# Fitting a minibinder to a putative thioesterase

The surface this binder covers has two parts: an exposed β-strand, and beside it a largely hydrophobic patch of helices and loops. It belongs to a putative thioesterase domain-containing protein from Alteromonadales.

Target sequence: MQNDYQQWLQSLQTTWHDTIPMSRFMGLRTLNFDGSCLTTEAELAPNNLNLHQTMFAGSIYTQCTLTGWGLVWMQLKQQHLQGDIVLAHGDIRYLRPVTDAKPLAAASVKASGLSSISTPLPSKLELTIEVNLLSKDASAAKFIGRYVVLKPKY

Starting minibinder, 76 residues: DEDDDRNRQSLEVVIEIDKDMTLDKILSIIFFAAAFVDLNMRNVDEVRMTVDIFEDEDGKLYLRVRIEIDFRDDDD

Predicted complex (target, then binder):
């Protein structure tokens, strides 16, 4: 339901800000979720800049990783599943400097076992998420994350 | 025409972590490793960073951050 998406976006943002101080430091915010794609934005302020006045690579990685994590979280909400989300492997390609005032990242599922699950979550489930972080309407960084979803304290 | 690795440089950091380490702490470690990423360096073509969590035979966990920098040749 569309009202659920807006509530989930707010819950995700609050969860990040309350448990990951770096997300608050970066001004990371949820922007939109359409059922398949999650978008986020950050703020390019002095605390996120490198010596060349472009977005610090660590901030780029963090925005990409958390946007992917958030998409997995959204998938679990849609499937009425619970689990601990762990990033097992991250691969980021830094293609060009980021200069936008509010950099945008968009996450989508590249491969998933969740779309067909109608029973209790298995002990280990993997999703491969692609995230693109944009600068001037082009990919400035491309991230592939392999996330593992574990049963909480099974 | 020489066999030269000067078109690529790499850095790898491996740090033992414990099973209770939070995502926040893991991201903080990666954040500092990313300080070596600089797309404004002369002739940088691409930077790739990979991050893995792996376990040795004794059950100890590690975080591995690998950074690879590809430099563009001046020949167009």
């Amino acid at each position: 339901m569309q009202n659920d998406y807006q509530q989930w976006l707010q819950s995700l943002q609050t969860t990040w800000h309350d448990t990951i101080p770096m997300s608050r430091f970066m001004g990371l915010r949820t922007l939109n979720f359409d059922g398949s794609c999650l978008t986020t934005e950050a703020e390019l302020a002095p605390n996120n800049l490198n010596l060349h006045q472009t977005m610090f690579a660590g901030s780029i990685y963090t925005q990409c990783t958390l946007t992917g994590w958030g998409l997995v979280w959204m998938q679990l909400k849609q499937q009425h599943l619970q689990g601990d989300i762990v990033l097992a492997h991250g691969d980021i390609r830094y293609l060009r400097p980021v200069t936008d005032a509010k950099p945008l990242a968009a996450a989508s599922v590249k491969a998933s076992g969740l779309s067909s699950i109608s029973t209790p979550l298995p002990s280990k489930l993997e999703l491969t998420i692609e995230v693109n972080l944009l600068s001037k309407d082009a990919s400035a960084a491309k991230f592939i994350g392999r996330y593992v979803v574990l049963k909480p304290k099974y | 025409d020489e066999d030269d690795d000067r078109n690529r440089q790499s850095l790898e950091v491996v740090i033992e972590i414990d099973k209770d380490m939070t995502l926040d702490k893991i991201l903080s470690i990666i954040f500092f490793a990313a300080a070596f990423v600089d797309l404004n360096m002369r002739n940088v073509d691409e930077v790739r960073m990979t991050v893995d969590i792996f376990e040795d035979e004794d059950g100890k966990l590690y975080l591995r951050v690998r950074i690879e920098i590809d430099f563009r040749d001046d020949d167009d």

The binder's second strand pairs with the target's strand from Ala88 to Tyr94, while its first helix lies across the target's Ile20, Phe56, Ala57 and Tyr61. All structures and changes in binding described here come from computation, not from experiment. Each design makes substitutions in the reference, the best binder so far, and is compared with it.

## 1. What happens when Asp38 becomes Ser?

Asp38 to Ser is predicted to weaken binding greatly. The helix aspartate only grazes the target's His52, yet with serine the binder has no reliable placement. That faint contact does not explain so large an effect.

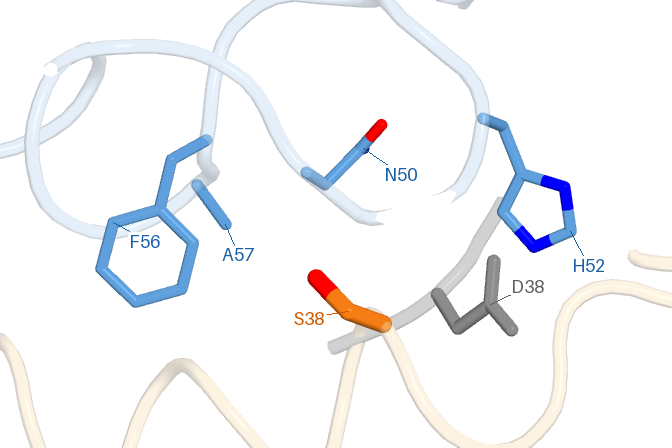
Asp38 (gray) to Ser (orange), overlaid on the earlier pose, with target residues Asn50, His52, Phe56 and Ala57 in blue. These views use one predicted model apiece and draw its polar contacts as dashes; a bond that most other predictions lack is treated as absent in the text.

## 2. How does Phe compare with Val47?

Val47 to Phe lowers predicted affinity. This strand position keeps its backbone hydrogen bond to the target's Tyr94, and the ring reaches the target's Ala57. However, the binder's Val37 and Leu39 lose touch with Tyr94, so the ring may be displacing its neighbors.

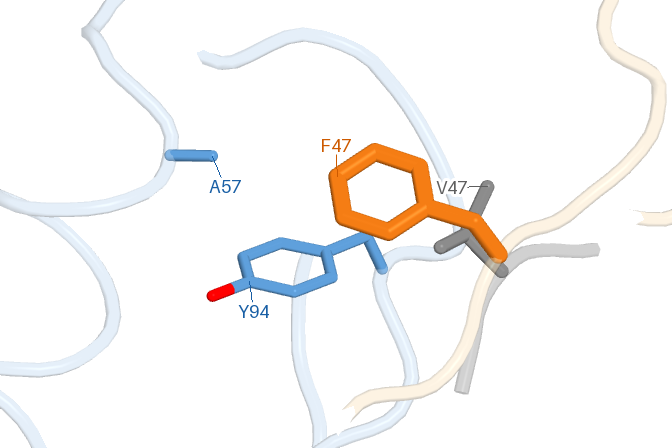
Val47 to Phe, with the target's Ala57 and Tyr94.

## 3. What does Ser do in place of Phe31?

Phe31 to Ser is predicted to strengthen binding and becomes the reference. The helix phenylalanine lies against the target's Met22, Phe56, Gly58 and Ser59, whereas serine touches only Met22. The ring may have been too bulky for the helix to settle comfortably.

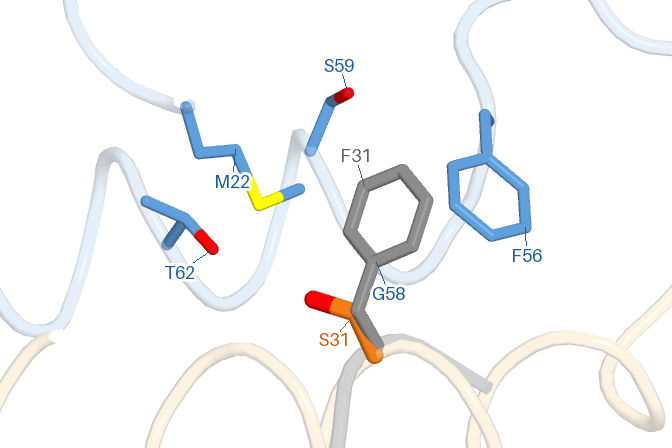
Phe31 to Ser, with the target's Met22, Phe56, Gly58, Ser59 and Thr62.

## 4. What follows from shortening Glu57?

Glu57 to Asp leaves predicted affinity about the same, and the reference stays. Both side chains are acidic, and neither makes lasting contact with the target from this loop.

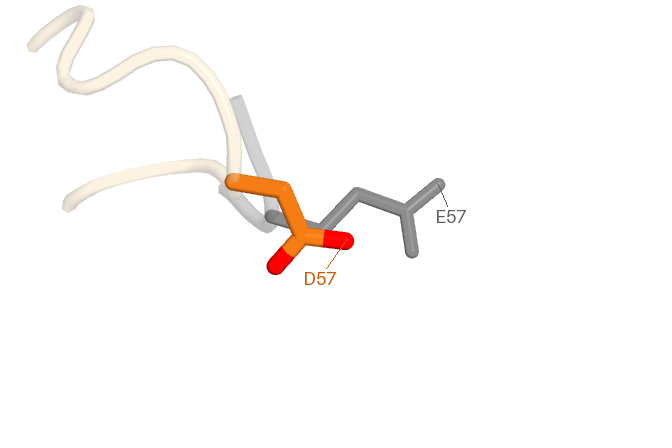
Glu57 to Asp, with no target residue near enough to draw.

## 5. What if positions 38 and 50 change together?

Asp38 to Asn with Thr50 to Asp gives a large predicted loss. Asn38 rests on the target's Ala57 but lacks aspartate's charge. On the strand, Asp50 brings a negative charge close to the target's Asp91, where threonine was neutral. Repulsion is plausible, though either substitution could be responsible.

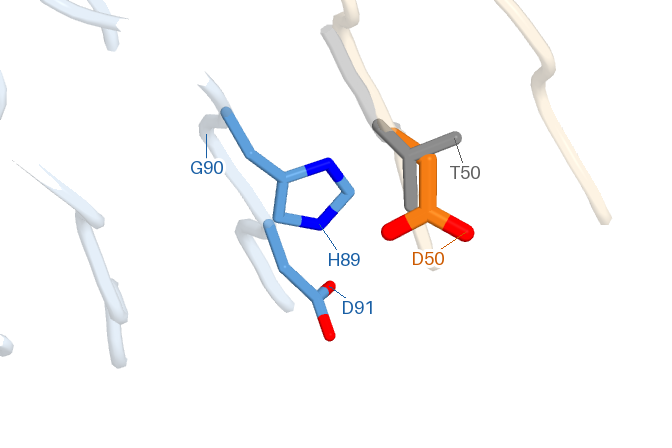
Thr50 to Asp, with the target's His89, Gly90 and Asp91.

## 6. How do larger residues fare at 31, 40 and 51?

Ser31 to Lys, Asn40 to Trp and Val51 to Ile together are predicted to weaken binding. Lys31 still meets the target's Met22, and Ile51 adds contacts with the target's strand, but Trp40 gives up asparagine's contact with the target's His52. The binder's Leu39 also leaves the target's Tyr94, Arg96 and Pro97. No single cause can be separated out.

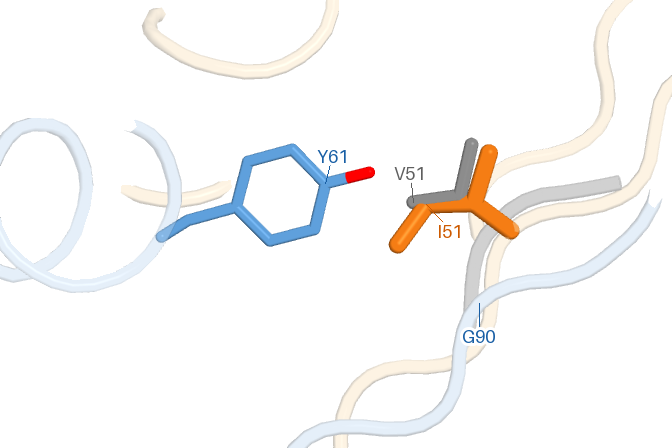
Val51 to Ile, with the target's Tyr61 and Gly90.

## 7. What comes of new hydrophobic residues at 37 and 53?

With Val37 to Leu and Ile53 to Met, predicted affinity is much lower. Leu37 keeps valine's target partners, Ala57 and Tyr94, and Met53 keeps the backbone bond to the target's Ala88. Both replace β-branched side chains with longer ones, which might fit less well, but their contacts reveal no clear cause.

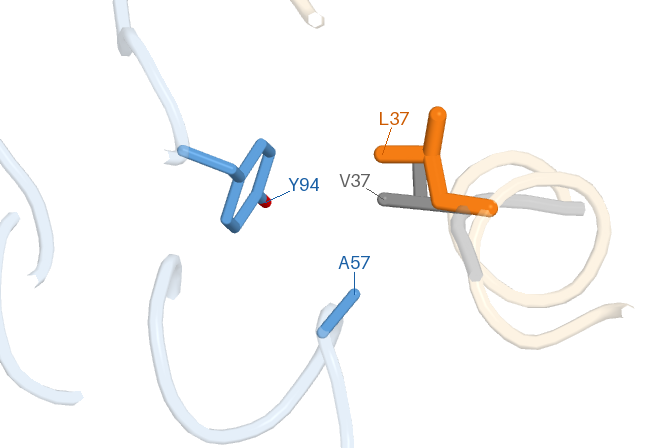
Val37 to Leu, with the target's Ala57 and Tyr94.

## 8. How does Tyr compare with Met49?

Met49 to Tyr brings a large predicted loss. Methionine extends from the binder's strand to nestle among the target's Tyr61, Ile92 and Tyr94. With tyrosine, the complex can no longer be modelled with confidence, suggesting that this space suits a flexible chain better than a rigid ring.

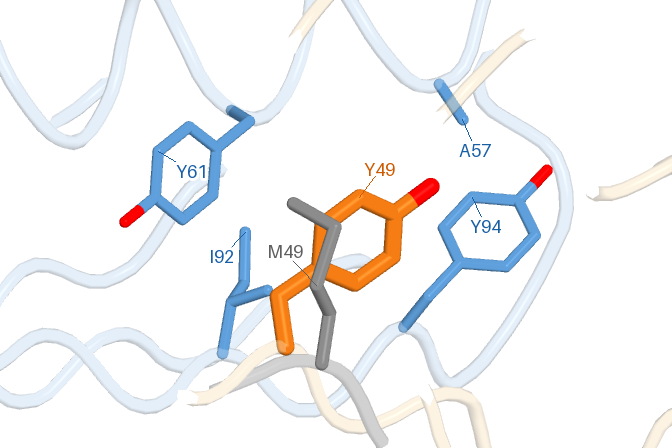
Met49 to Tyr, with the target's Ala57, Tyr61, Ile92 and Tyr94.

## 9. What if two acidic residues change length?

Asp24 to Glu with Glu57 to Asp is predicted to weaken binding. Because the loop substitution made little difference alone, position 24 is the likelier cause. There, glutamate touches the target's Pro21 as well as Ile20, perhaps pushing its charge too far onto a nonpolar surface.

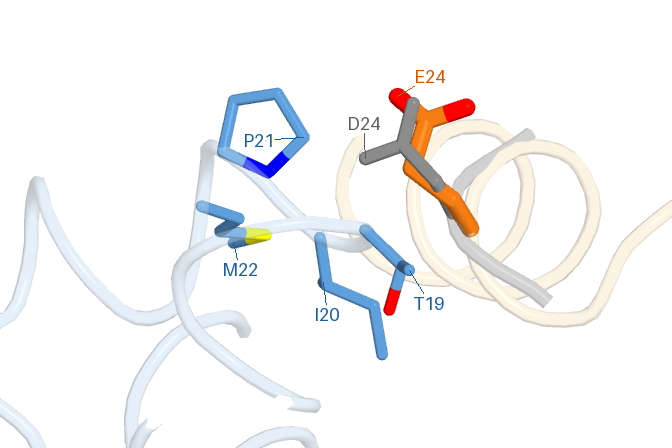
Asp24 to Glu, with the target's Thr19, Ile20, Pro21 and Met22.

## 10. What happens at the end of the first helix?

Arg42 to Pro with Asn43 to Tyr yields a predicted gain, and both carry forward. Neither old residue holds on to the target. Pro42 now rests on the target's His52, while Tyr43 stays clear. Proline may reshape the helix end, as the binder's Asp38 gains a hydrogen bond to the target's Asn50 and Leu39 loses contacts. Similar shifts occur in designs 2 and 6, so they cannot be the whole explanation.

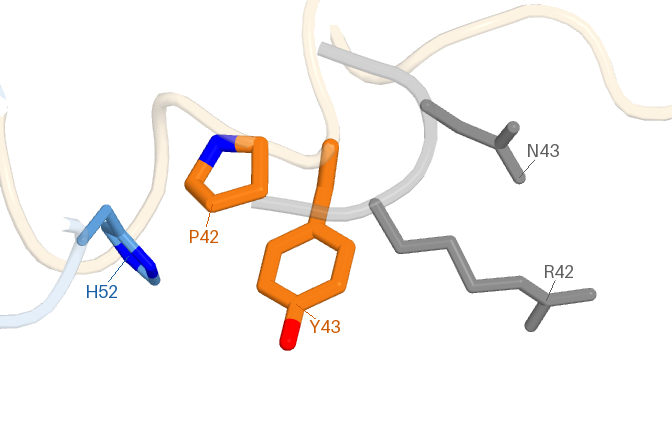
Arg42 to Pro and Asn43 to Tyr, with the old binder overlaid on the new pose, near the target's His52.

## 11. How do smaller residues fare at 23, 50 and 51?

Leu23 to Pro, Thr50 to Ser and Val51 to Ala produce a steep predicted loss. Pro23 only brushes the target's Ile20, Ser50 only skims the target's strand, and Ala51 no longer reaches the target's Tyr61. The backbone bond at 51 survives, so thinner side-chain packing is a likely cause.

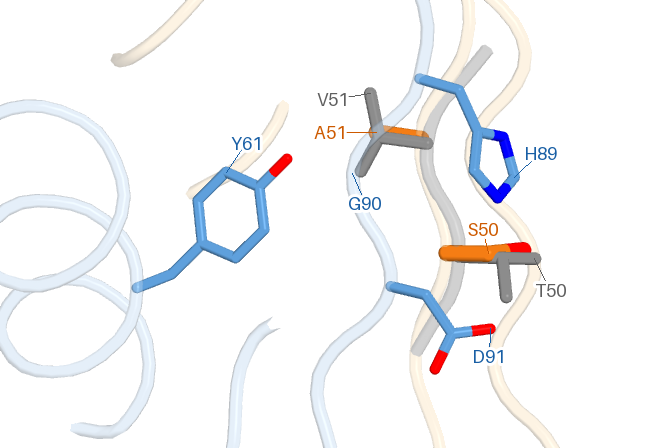
Val51 to Ala and Thr50 to Ser, with the target's Tyr61, His89, Gly90 and Asp91.

## 12. What do three conservative substitutions add up to?

Leu27 to Ile, Ala34 to Val and Asp52 to Glu are predicted to weaken binding sharply. Ile27 trades the target's Ile20 and Tyr61 for Met22 and Thr62, Val34 stays on the target's Ala57, and Glu52 lacks aspartate's hydrogen bond to the target's His89. Chemically similar residues can still differ in shape and reach, and any of these could contribute.

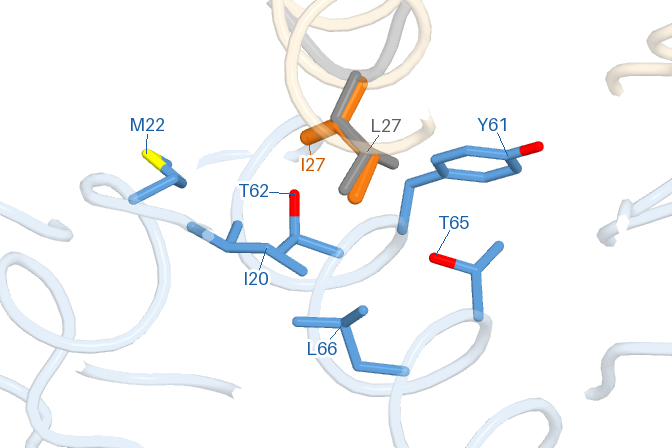
Leu27 to Ile, with the target's Ile20, Met22, Tyr61, Thr62 and Leu66.

## 13. What does Val at 34 do alone?

Ala34 to Val lowers predicted affinity, though less than the previous combination. It still meets the target's Ala57, but the binder's Val37 loses the target's Tyr94, and Asp38 loses packing on the target's Asn50 and Phe56. Despite new contacts farther along, the extra bulk seems to nudge the helix out of place.

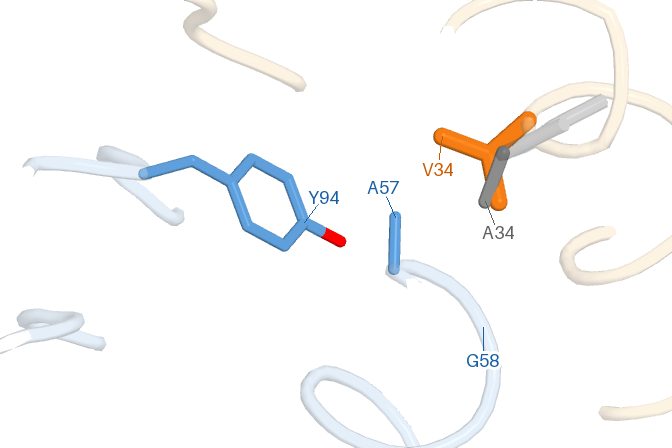
Ala34 to Val, with the target's Ala57, Gly58 and Tyr94.

## 14. What comes of trimming Met21?

Met21 to Ala makes essentially no difference to predicted binding and is not kept. The position lies in a binder loop, where neither side chain steadily engages the target.

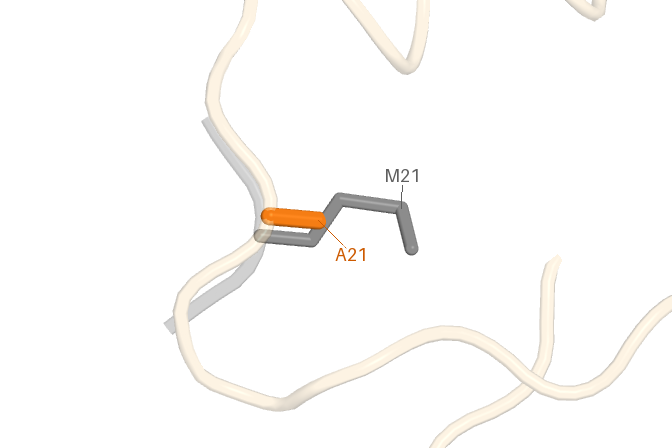
Met21 to Ala, with no target residue near enough to draw.

## 15. How does an aromatic ring fare at 24?

Asp24 to Tyr causes a large predicted loss. Both residues touch the target's Ile20 and Pro21, so the contacts offer little explanation. Since glutamate also appears unfavorable here, a short side chain may matter more than charge alone.

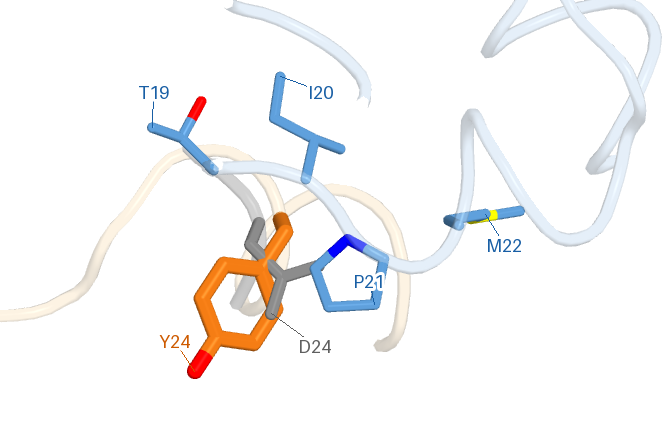
Asp24 to Tyr, with the target's Thr19, Ile20, Pro21 and Met22.

## 16. What if position 35 changes along with two loop residues?

Glu2 to Ile, Asp18 to Pro and Ala35 to Ile raise predicted affinity, making this the reference. The loop positions stay off the target. On the helix, Ile35 packs against the target's Phe56, which alanine hardly reaches. That hydrophobic contact is an appealing explanation, but the loop substitutions could also help.

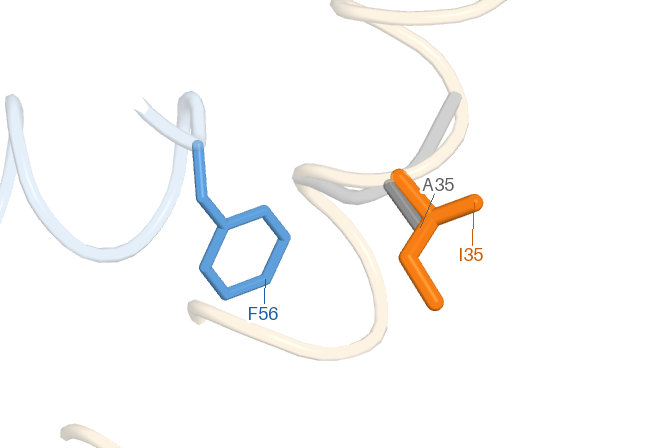
Ala35 to Ile, with the target's Phe56.

## 17. What if bulk moves from 35 to 39?

Ile35 to Ala with Leu39 to Phe is predicted to weaken binding. Phe39 meets the target's Leu51 more fully than leucine does, but Ala35 and the binder's Ser31 both lose the target's Phe56. This fits a useful role for Ile35, although Phe39 may carry its own cost.

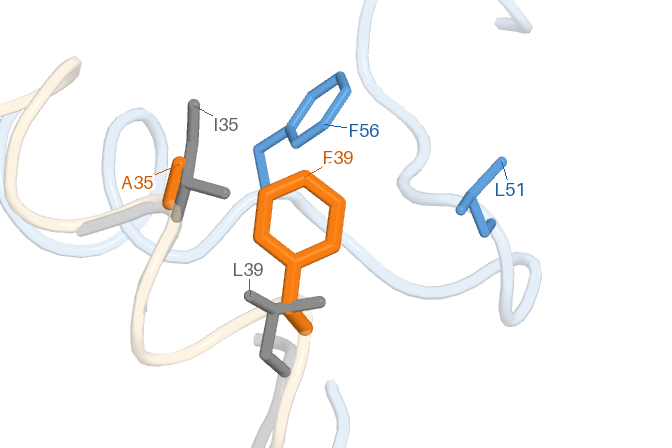
Leu39 to Phe and Ile35 to Ala, with the target's Leu51 and Phe56.

## 18. How does Tyr24 combine with Arg46?

Asp24 to Tyr with Glu46 to Arg leaves predicted affinity far lower. Tyr24 again touches the target's Ile20 and Pro21, and design 15 suggests it could account for the loss alone. Arg46 also gives up the loop's contacts with the target's Arg93 and Leu95, possibly because the arginines repel.

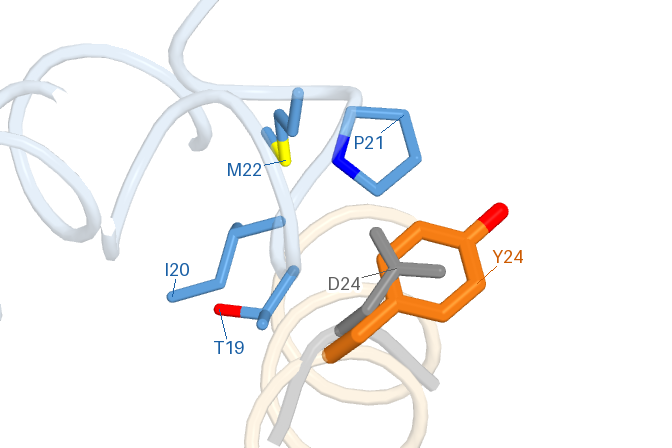
Asp24 to Tyr, with the target's Thr19, Ile20, Pro21 and Met22.

## 19. What do two rings and a charge reversal do?

Leu39 to Phe, Arg48 to Glu and Asp52 to Phe give a predicted loss. Phe39 again reaches the target's Leu51. Glu48 replaces a salt bridge to the target's Asp91 with a like-charge encounter, and Phe52 lies on the target's His89 without aspartate's hydrogen bond. The lost polar pairings are plausible causes, though neither is tested alone.

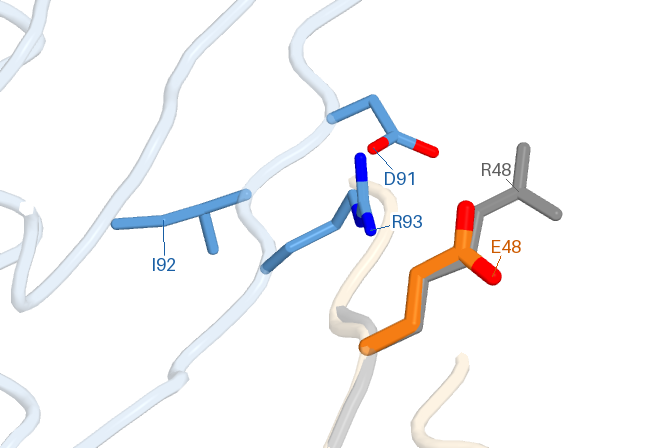
Arg48 to Glu, with the target's Asp91, Ile92 and Arg93.

## What this target wants from a binder

The best binder is design 16, with a confidently modelled interface and much higher predicted affinity than the start. It carries Glu2 to Ile, Asp18 to Pro, Phe31 to Ser, Ala35 to Ile, Arg42 to Pro and Asn43 to Tyr.

Final sequence: DIDDDRNRQSLEVVIEIPKDMTLDKILSIISFAAIFVDLNMPYVDEVRMTVDIFEDEDGKLYLRVRIEIDFRDDDD

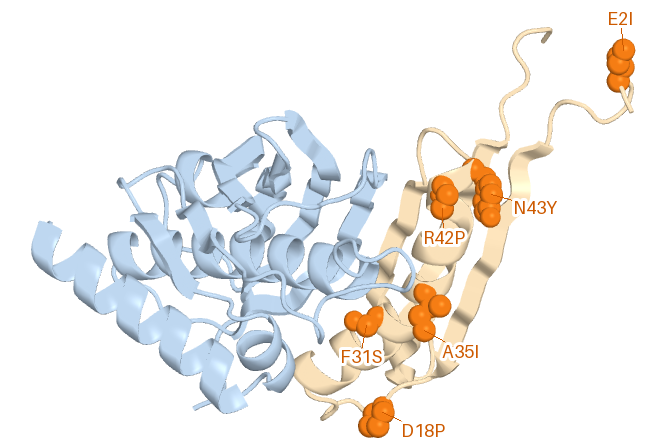
The final complex, with the target pale blue, the binder pale orange and side chains that differ from the start as orange spheres.

The predictions favor a binder strand that pairs with the target's backbone through positions 47, 49, 51 and 53. Its hydrophobic side chains should be moderate in size: valine at 47, flexible methionine at 49 and probably valine at 51, against the target's Tyr61. Evidence from combined substitutions supports Arg48 and a neutral residue at 50 opposite the target's Asp91, and Asp52 beside its His89.

On the helix, the predictions favor small residues at 31 and 34, a short aspartate at 24, and Asp38, which ends up hydrogen-bonded to the target's Asn50. Leu23 and Leu27 cover the target's Ile20 and its surroundings. Ile35 on the target's Phe56 and Pro42 on its His52 look useful, though each arrived with other substitutions.

The features to avoid, by these predictions, are aromatic rings at 24, 31, 47 and 49, extra bulk at 34, serine at 38 and, less certainly, acidic side chains facing the target's Asp91.